Mutating a minibinder against the ferric uptake regulation protein

The starting design is a 64-residue minibinder whose three helices lie against a largely helical face of its target, the bacterial ferric uptake regulation protein. Every structure and outcome here is computed, with effects on binding inferred from models of the complex rather than measured.

Target sequence: MSNKEQEVLEKYISQHNLKITKQRRAVLEAFLNCEDHVSAEELYKIVSAKEPKIGLATVYRTLSLLTESGLAAELDFGDGQKRYEMNYAHEHHDHMICTECGKIIEFHNEVIEKLQEEVAQKNGFKMTSHKLDLFGICKECQQ

Starting design: QSARARLRLQLAKAIALAESGPEYREEAIRIFREVLRGPRGVSREEFREAMEEASDLVEEVVEQ

Modelled complex:
């Protein structure tokens, strides 16, 4: 790490009288290492293994901050449990949701993506993003 | 200097603000939004690495 970057940060902290705590950073680091979506309770279990004194309220406050800032997307799959994932423009995933057990399967299919783009172009629509959720019954629940 | 160093420092400032309490929440959000609206070309992997580096920088300053 650069000593100049450290000095700039130290000056920023001093000039703004910032009182930094460790707890919210631990939540952020754990969330950044999640590749899939996660509930607040799942994230709490991950963080509390490393920071035992952390409260669930801190996890919720951090996720709320990340969602409002655009770093996280809040997902509602209709099962009453909210989940969160990292929100990157270039790494969007689509979802299949089992309405019986709540299993969520992430997928990406280039043919579907091309068809979506073709529909937009045919209608003179400049598409900037999309969401695709498929609801159904997973193979385990189909027995 | 480099775009990576500026990204890292901006993220470190936002993390420090977010760690400091509710009165700094809006400013932290504003910085994170500015980072996300930056020039395209920052991959998910590059962003994650920059965030980890920024978090380490904050930790080093706090632990002094």
């Amino acid at each position: 790490m650069s000593n100049k970057e450290q000095e700039v940060l130290e000056k920023y902290i001093s000039q703004h009288n910032l009182k930094i705590t460790k707890q919210r950073r631990a939540v952020l680091e754990a969330f950044l290492n999640c590749e899939d979506h996660v509930s607040a309770e799942e994230l709490y279990k991950i963080v509390s293994a490393k920071e035992p004194k952390i409260g669930l309220a801190t996890v919720y406050r951090t996720l709320s901050l990340l969602t409002e800032s655009g770093l996280a997307a809040e997902l509602d799959f209709g099962d009453g449990q909210k989940r969160y994932e990292m929100n990157y423009a270039h790494e969007h995933h689509d979802h299949m949701i089992c309405t019986e057990c709540g299993k969520i399967i992430e997928f990406h299919n280039e043919v579907i993506e091309k068809l979506q783009e073709e529909v937009a172009q045919k209608n003179g629509f400049k598409m900037t993003s999309h969401k695709l959720d498929l609801f159904g019954i997973c193979k385990e629940c189909q027995q | 200097q480099s775009a990576r160093a500026r990204l890292r420092l901006q993220l470190a400032k936002a993390i420090a603000l977010a760690e400091s309490g509710p009165e700094y929440r809006e400013e932290a959000i504003r910085i994170f939004r500015e980072v996300l609206r930056g020039p395209r070309g920052v991959s998910r992997e590059e962003f994650r690495e920059a965030m980890e580096e920024a978090s380490d920088l904050v930790e080093e300053v706090v632990e002094q």

Helix 1 of the binder rests on the target's Val8, Leu9, Tyr12, Leu18, Ile20 and Leu28. Helix 2 covers target Leu65, Glu68, Ser69 and Leu71, while helix 3 runs from target Tyr88 past Leu32 and back to Leu9. Each step makes one mutation in the parent, the best design so far.

The first step changes Leu36 to Ile, which our calculations indicate is neutral toward complex formation. Both side chains sit against target Gly70 and Leu71 from helix 2, and isoleucine also reaches Ala89. Either hydrophobic shape seems to fit, and the parent keeps leucine.

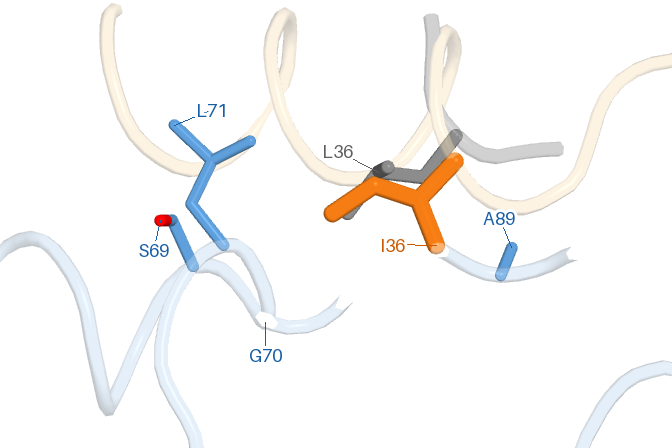
Leu36 to Ile beside target Ser69, Gly70, Leu71 and Ala89, with the old side chain gray, the new one orange and target residues blue. The close-ups each come from a single predicted structure, whose polar contacts are dashed; the discussion ignores those that don't recur across predictions.

Carrying Ala16 to Asp, the modelled complex appears far less stable than the parent's. Alanine in helix 1 nestles against target Ile20, whereas the mutant has no reliable predicted placement. A carboxylate probably pays heavily for giving up water in this hydrophobic spot. Alanine stays.

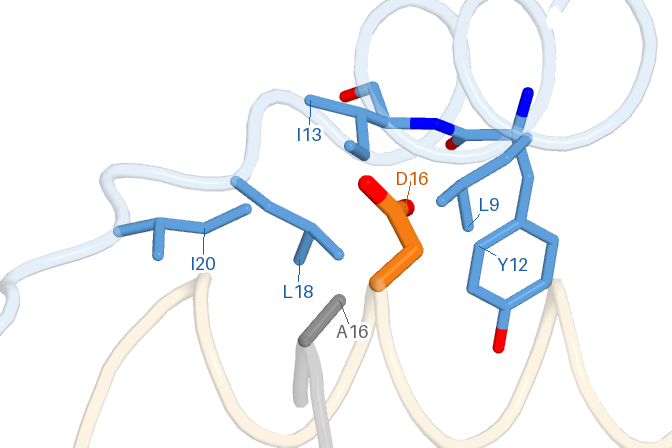
Ala16 to Asp, overlaid on the parent's pose, with target Leu9, Tyr12, Ile13, Leu18 and Ile20.

Changing Ser20 to Gly leaves predicted affinity as it is. At the end of helix 1, serine contacts target Leu18 and hydrogen-bonds to the backbone of Lys19; glycine only grazes them. Binder Glu19 also loses a backbone hydrogen bond, but new packing elsewhere, including against target Arg25, may compensate. Serine is retained.

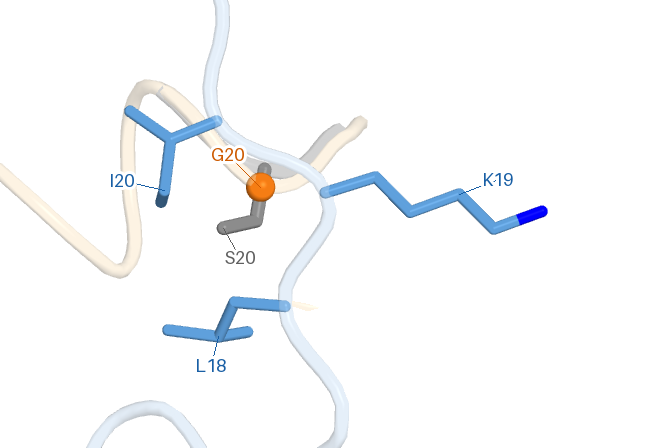
Ser20 to Gly near target Leu18, Lys19 and Ile20.

With Arg48 to Met, the binder likely ranks alongside the parent. This helix 3 arginine forms a salt bridge with target Glu35 and a hydrogen bond to the backbone of Leu32, and methionine simply leans on Leu32. Exposed salt bridges compete with water, which may explain the even trade. The mutation is set aside.

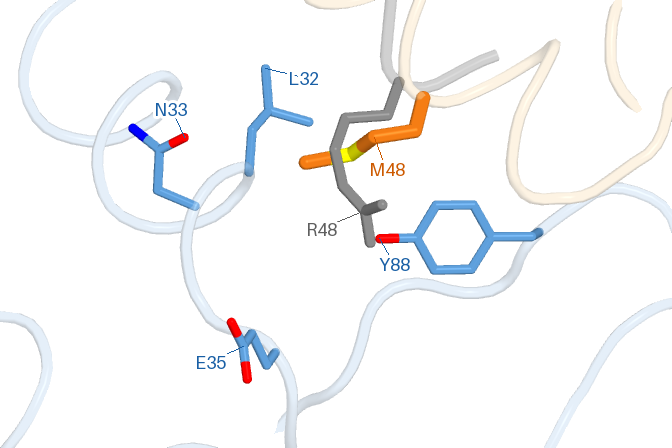
Arg48 to Met with target Leu32, Asn33, Glu35 and Tyr88.

The binder with Arg33 to Tyr is expected to bind far less tightly than the parent. From helix 2, arginine lies along target Ser69 and donates a hydrogen bond to the backbone of Glu68. With tyrosine, the model finds no convincing arrangement of the complex. A rigid ring may be unable to follow the flexible arginine's path to that carbonyl, so arginine remains.

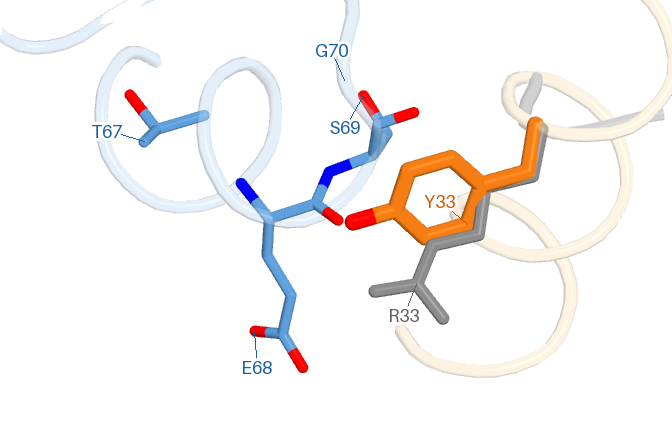
Arg33 to Tyr, superimposed on the parent's pose, beside target Thr67, Glu68, Ser69 and Gly70.

Our calculations indicate that Phe32 to Tyr favors complex formation. Both rings press from helix 2 onto target Leu65, Ser69 and Leu71. Elsewhere, binder Ile29 gains contact with Leu65, and binder Asp56 no longer sits close to the like-charged target Glu29. These adjustments may contribute, but the ring's own contacts do not explain the gain. This mutant becomes the parent.

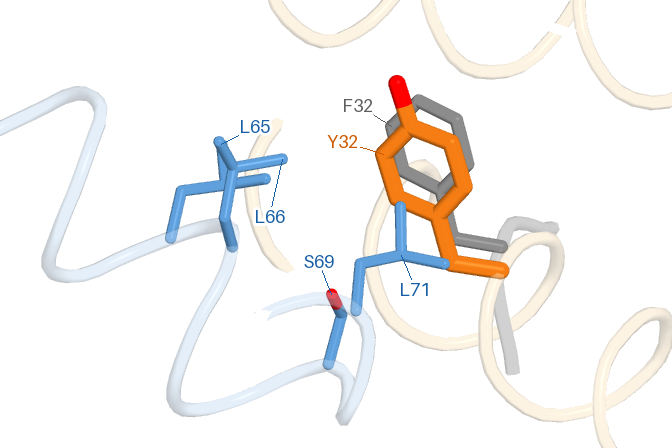
Phe32 to Tyr against target Leu65, Leu66, Ser69 and Leu71.

With Ile31 to Leu in helix 2, the predicted complex appears as stable as the parent's. Either residue only brushes target Tyr12, so rearranging the side chain's branches has little interface to act on. Isoleucine stays.

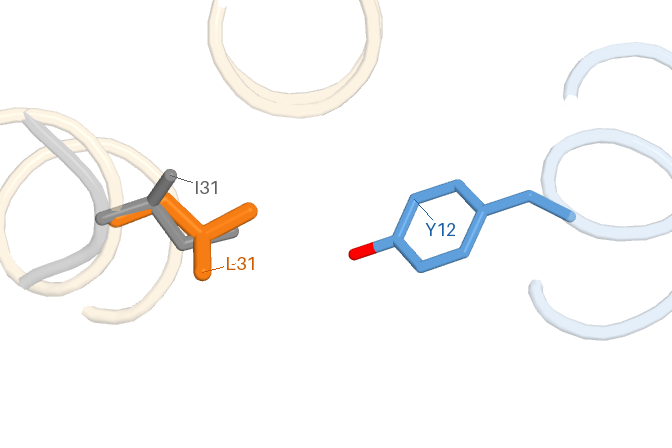
Ile31 to Leu near target Tyr12.

Mutating Glu19 to Leu improves predicted affinity. In helix 1, glutamate contacts target Ile20, Arg24 and Arg25, with a salt bridge to Arg25 and hydrogen bonds to the backbone there and at Thr21. Leucine keeps Ile20, reaches Leu28 and Leu66, and makes a backbone hydrogen bond with Arg24. Covering these hydrophobic residues plausibly outweighs the lost charge pair. The whole binder also shifts, breaking its Arg8 salt bridge to target Glu5, so the effect may not be purely local. Leu19 joins Tyr32 in the new parent.

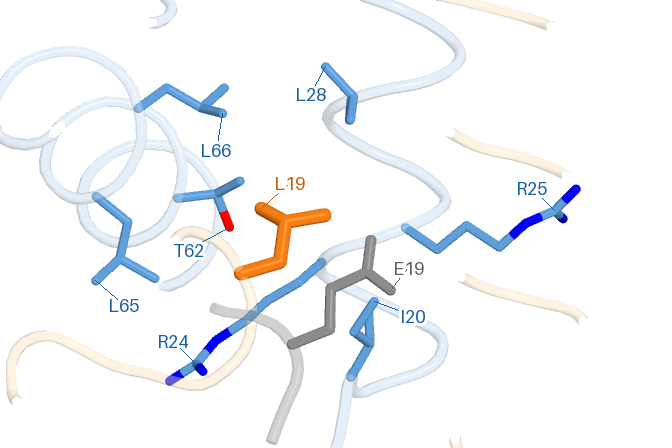
Glu19 to Leu among target Ile20, Arg24, Arg25, Leu28, Thr62, Leu65 and Leu66.

With the binder's Arg25 changed to Lys, the design likely ranks level with the parent. Lysine still lies against target Glu68 from helix 2 but lacks arginine's salt bridge to it. A new bridge between binder Glu60 and the target's own Arg25 may offset the loss. The parent is unchanged.

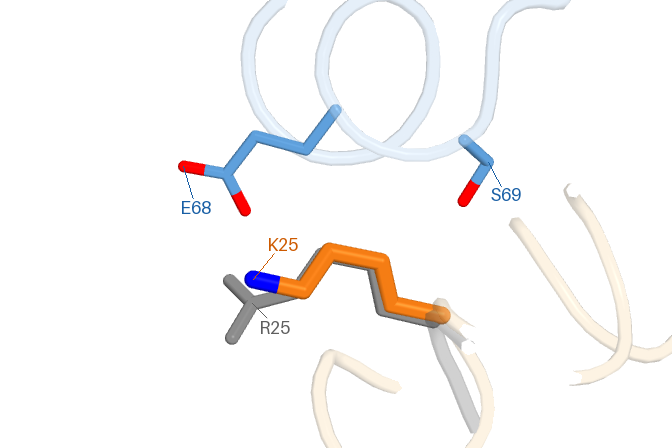
Binder Arg25 to Lys beside target Glu68 and Ser69.

The Arg37 to Lys mutant is predicted to bind as tightly as the parent. Neither side chain makes a persistent target contact from this part of helix 2, and the positive charge is conserved. Arginine is kept.

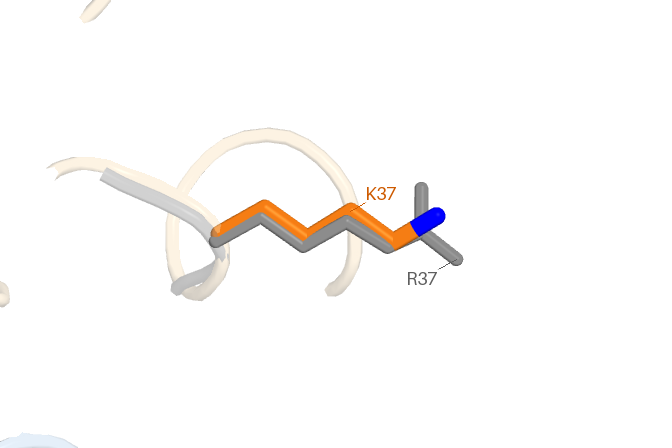
Arg37 to Lys, with the parent overlaid on the new pose and no target residue near enough to draw.

Pro22 to Tyr is, by our calculations, neutral toward complex formation. Proline touches target Leu65 at the start of helix 2, while tyrosine extends over Ser64, Leu65 and Glu68 and hydrogen-bonds to Ser64. Binder Arg44 meanwhile loses its hydrogen bond to target Tyr88. The wider footprint brings no net benefit, and proline stays.

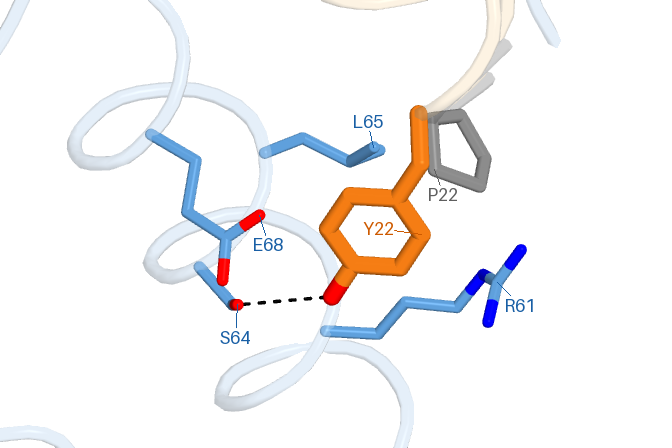
Pro22 to Tyr with target Arg61, Ser64, Leu65 and Glu68.

Carrying Ile29 to Tyr, the modelled complex appears about as stable as the parent's. Isoleucine in helix 2 rests on target Ser69, and the ring adds Gly70. New backbone hydrogen bonds from helix 3 to target Ile20 come with losses that include the binder Arg25 salt bridge to target Glu68. These changes may cancel, and the mutation is dropped.

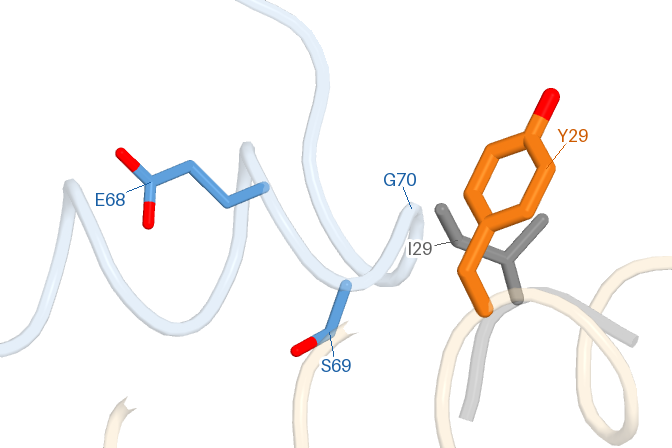
Ile29 to Tyr near target Glu68, Ser69 and Gly70.

Changing Val58 to Phe in helix 3 leaves predicted affinity about the same. Valine meets target Ile13, Lys19 and Ile20, whereas phenylalanine meets Ile20 and Arg25. The larger residue seems to exchange partners without improving the fit, so valine remains.

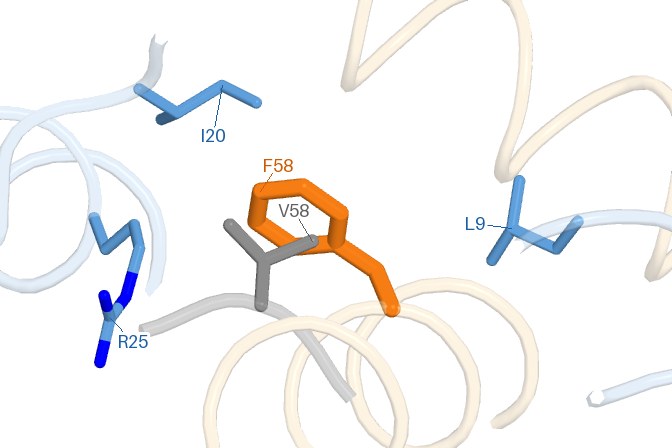
Val58 to Phe, with the parent overlaid on the new pose, beside target Leu9, Ile20 and Arg25.

With Ile29 to Arg, the binder likely ranks above the parent. Arginine keeps the contact with target Ser69 and adds a hydrogen bond to the backbone of Glu68, which neither isoleucine nor tyrosine makes here. A long, flexible donor plausibly suits this exposed carbonyl. The binder also repositions, restoring its Arg8 bridge to target Glu5 and the packing of its Ile15 and Ala16 on target Leu28 and Ile20, though binder Phe47 loses some contacts. Arg29 is carried forward with Leu19 and Tyr32.

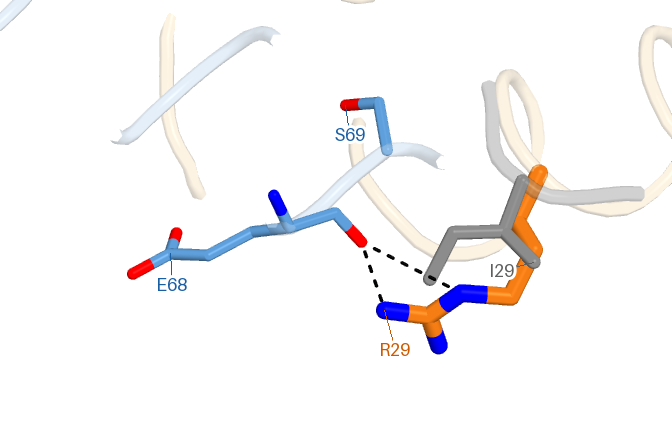
Ile29 to Arg beside target Glu68 and Ser69.

The binder with Glu52 to Arg should, in the model, bind about as tightly as the parent. Glutamate in helix 3 hardly reaches target Leu32 and Asn33, while arginine hydrogen-bonds to the Leu32 backbone and to Asn33. Binder Pro39 loses a backbone hydrogen bond to target His90, perhaps balancing the gain. Glutamate is retained.

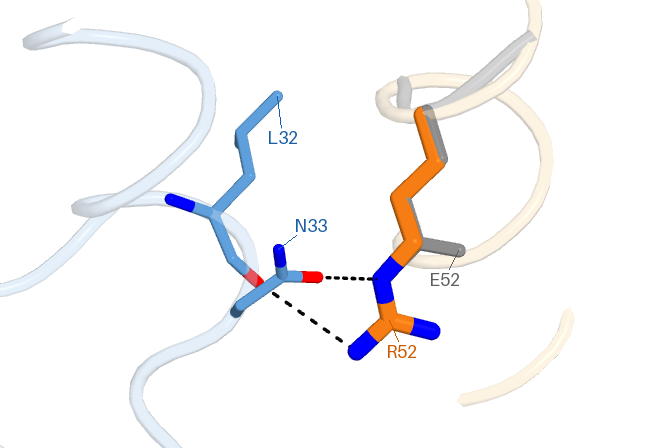
Glu52 to Arg with target Leu32 and Asn33.

Our calculations indicate that Ile15 to Val neither favors nor disfavors complex formation. Both residues contact target Leu28 from helix 1, suggesting that the smaller hydrophobic side chain suffices. The parent keeps isoleucine.

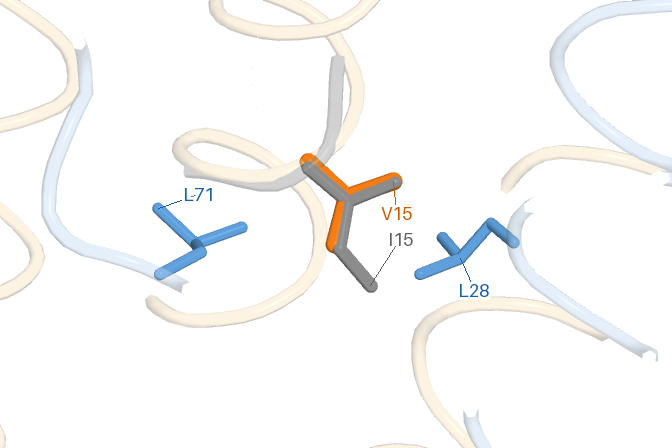
Ile15 to Val near target Leu28 and Leu71.

The best design overall combines Phe32 to Tyr, Glu19 to Leu and Ile29 to Arg. It is predicted to bind far better than the starting design, with a confidently modelled interface.

Final design: QSARARLRLQLAKAIALALSGPEYREEARRIYREVLRGPRGVSREEFREAMEEASDLVEEVVEQ

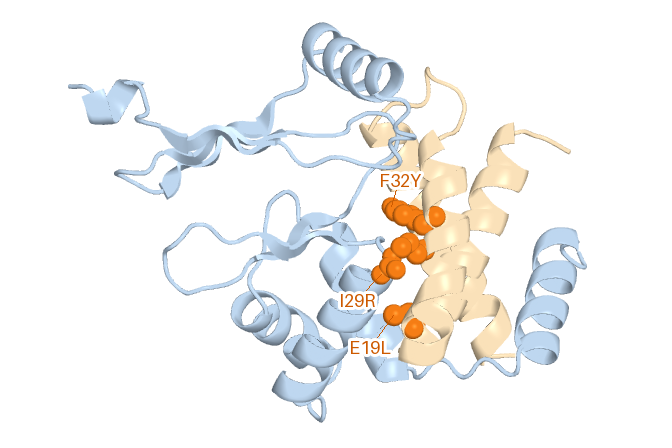
The final complex, with the target pale blue, the binder pale orange and the mutated side chains as orange spheres.

The predictions favor a hydrophobic helix 1 face against target Leu9, Tyr12, Ile20 and Leu28. That means leucine at binder position 19, a small nonpolar residue at 16, and isoleucine or valine at 15. On helix 2, they favor arginine at 29, bonding to the target's Glu68 backbone, and tyrosine at 32, which in the final model lies on target Gly70, Leu71 and Asn87 and hydrogen-bonds to the Asn87 backbone. Helix 3 adds Arg44 and Phe47 around target Tyr88, and Leu57 and Val61 against target Leu9, although none of these binder positions was varied.

The predictions argue against aspartate at binder position 16 and against tyrosine in place of Arg33, both tested in the starting design. Extra bulk at 22 or 58, extra hydrogen bonds from 52, and conservative swaps at 25, 31, 36 or 37 are tolerated but bring no computed advantage.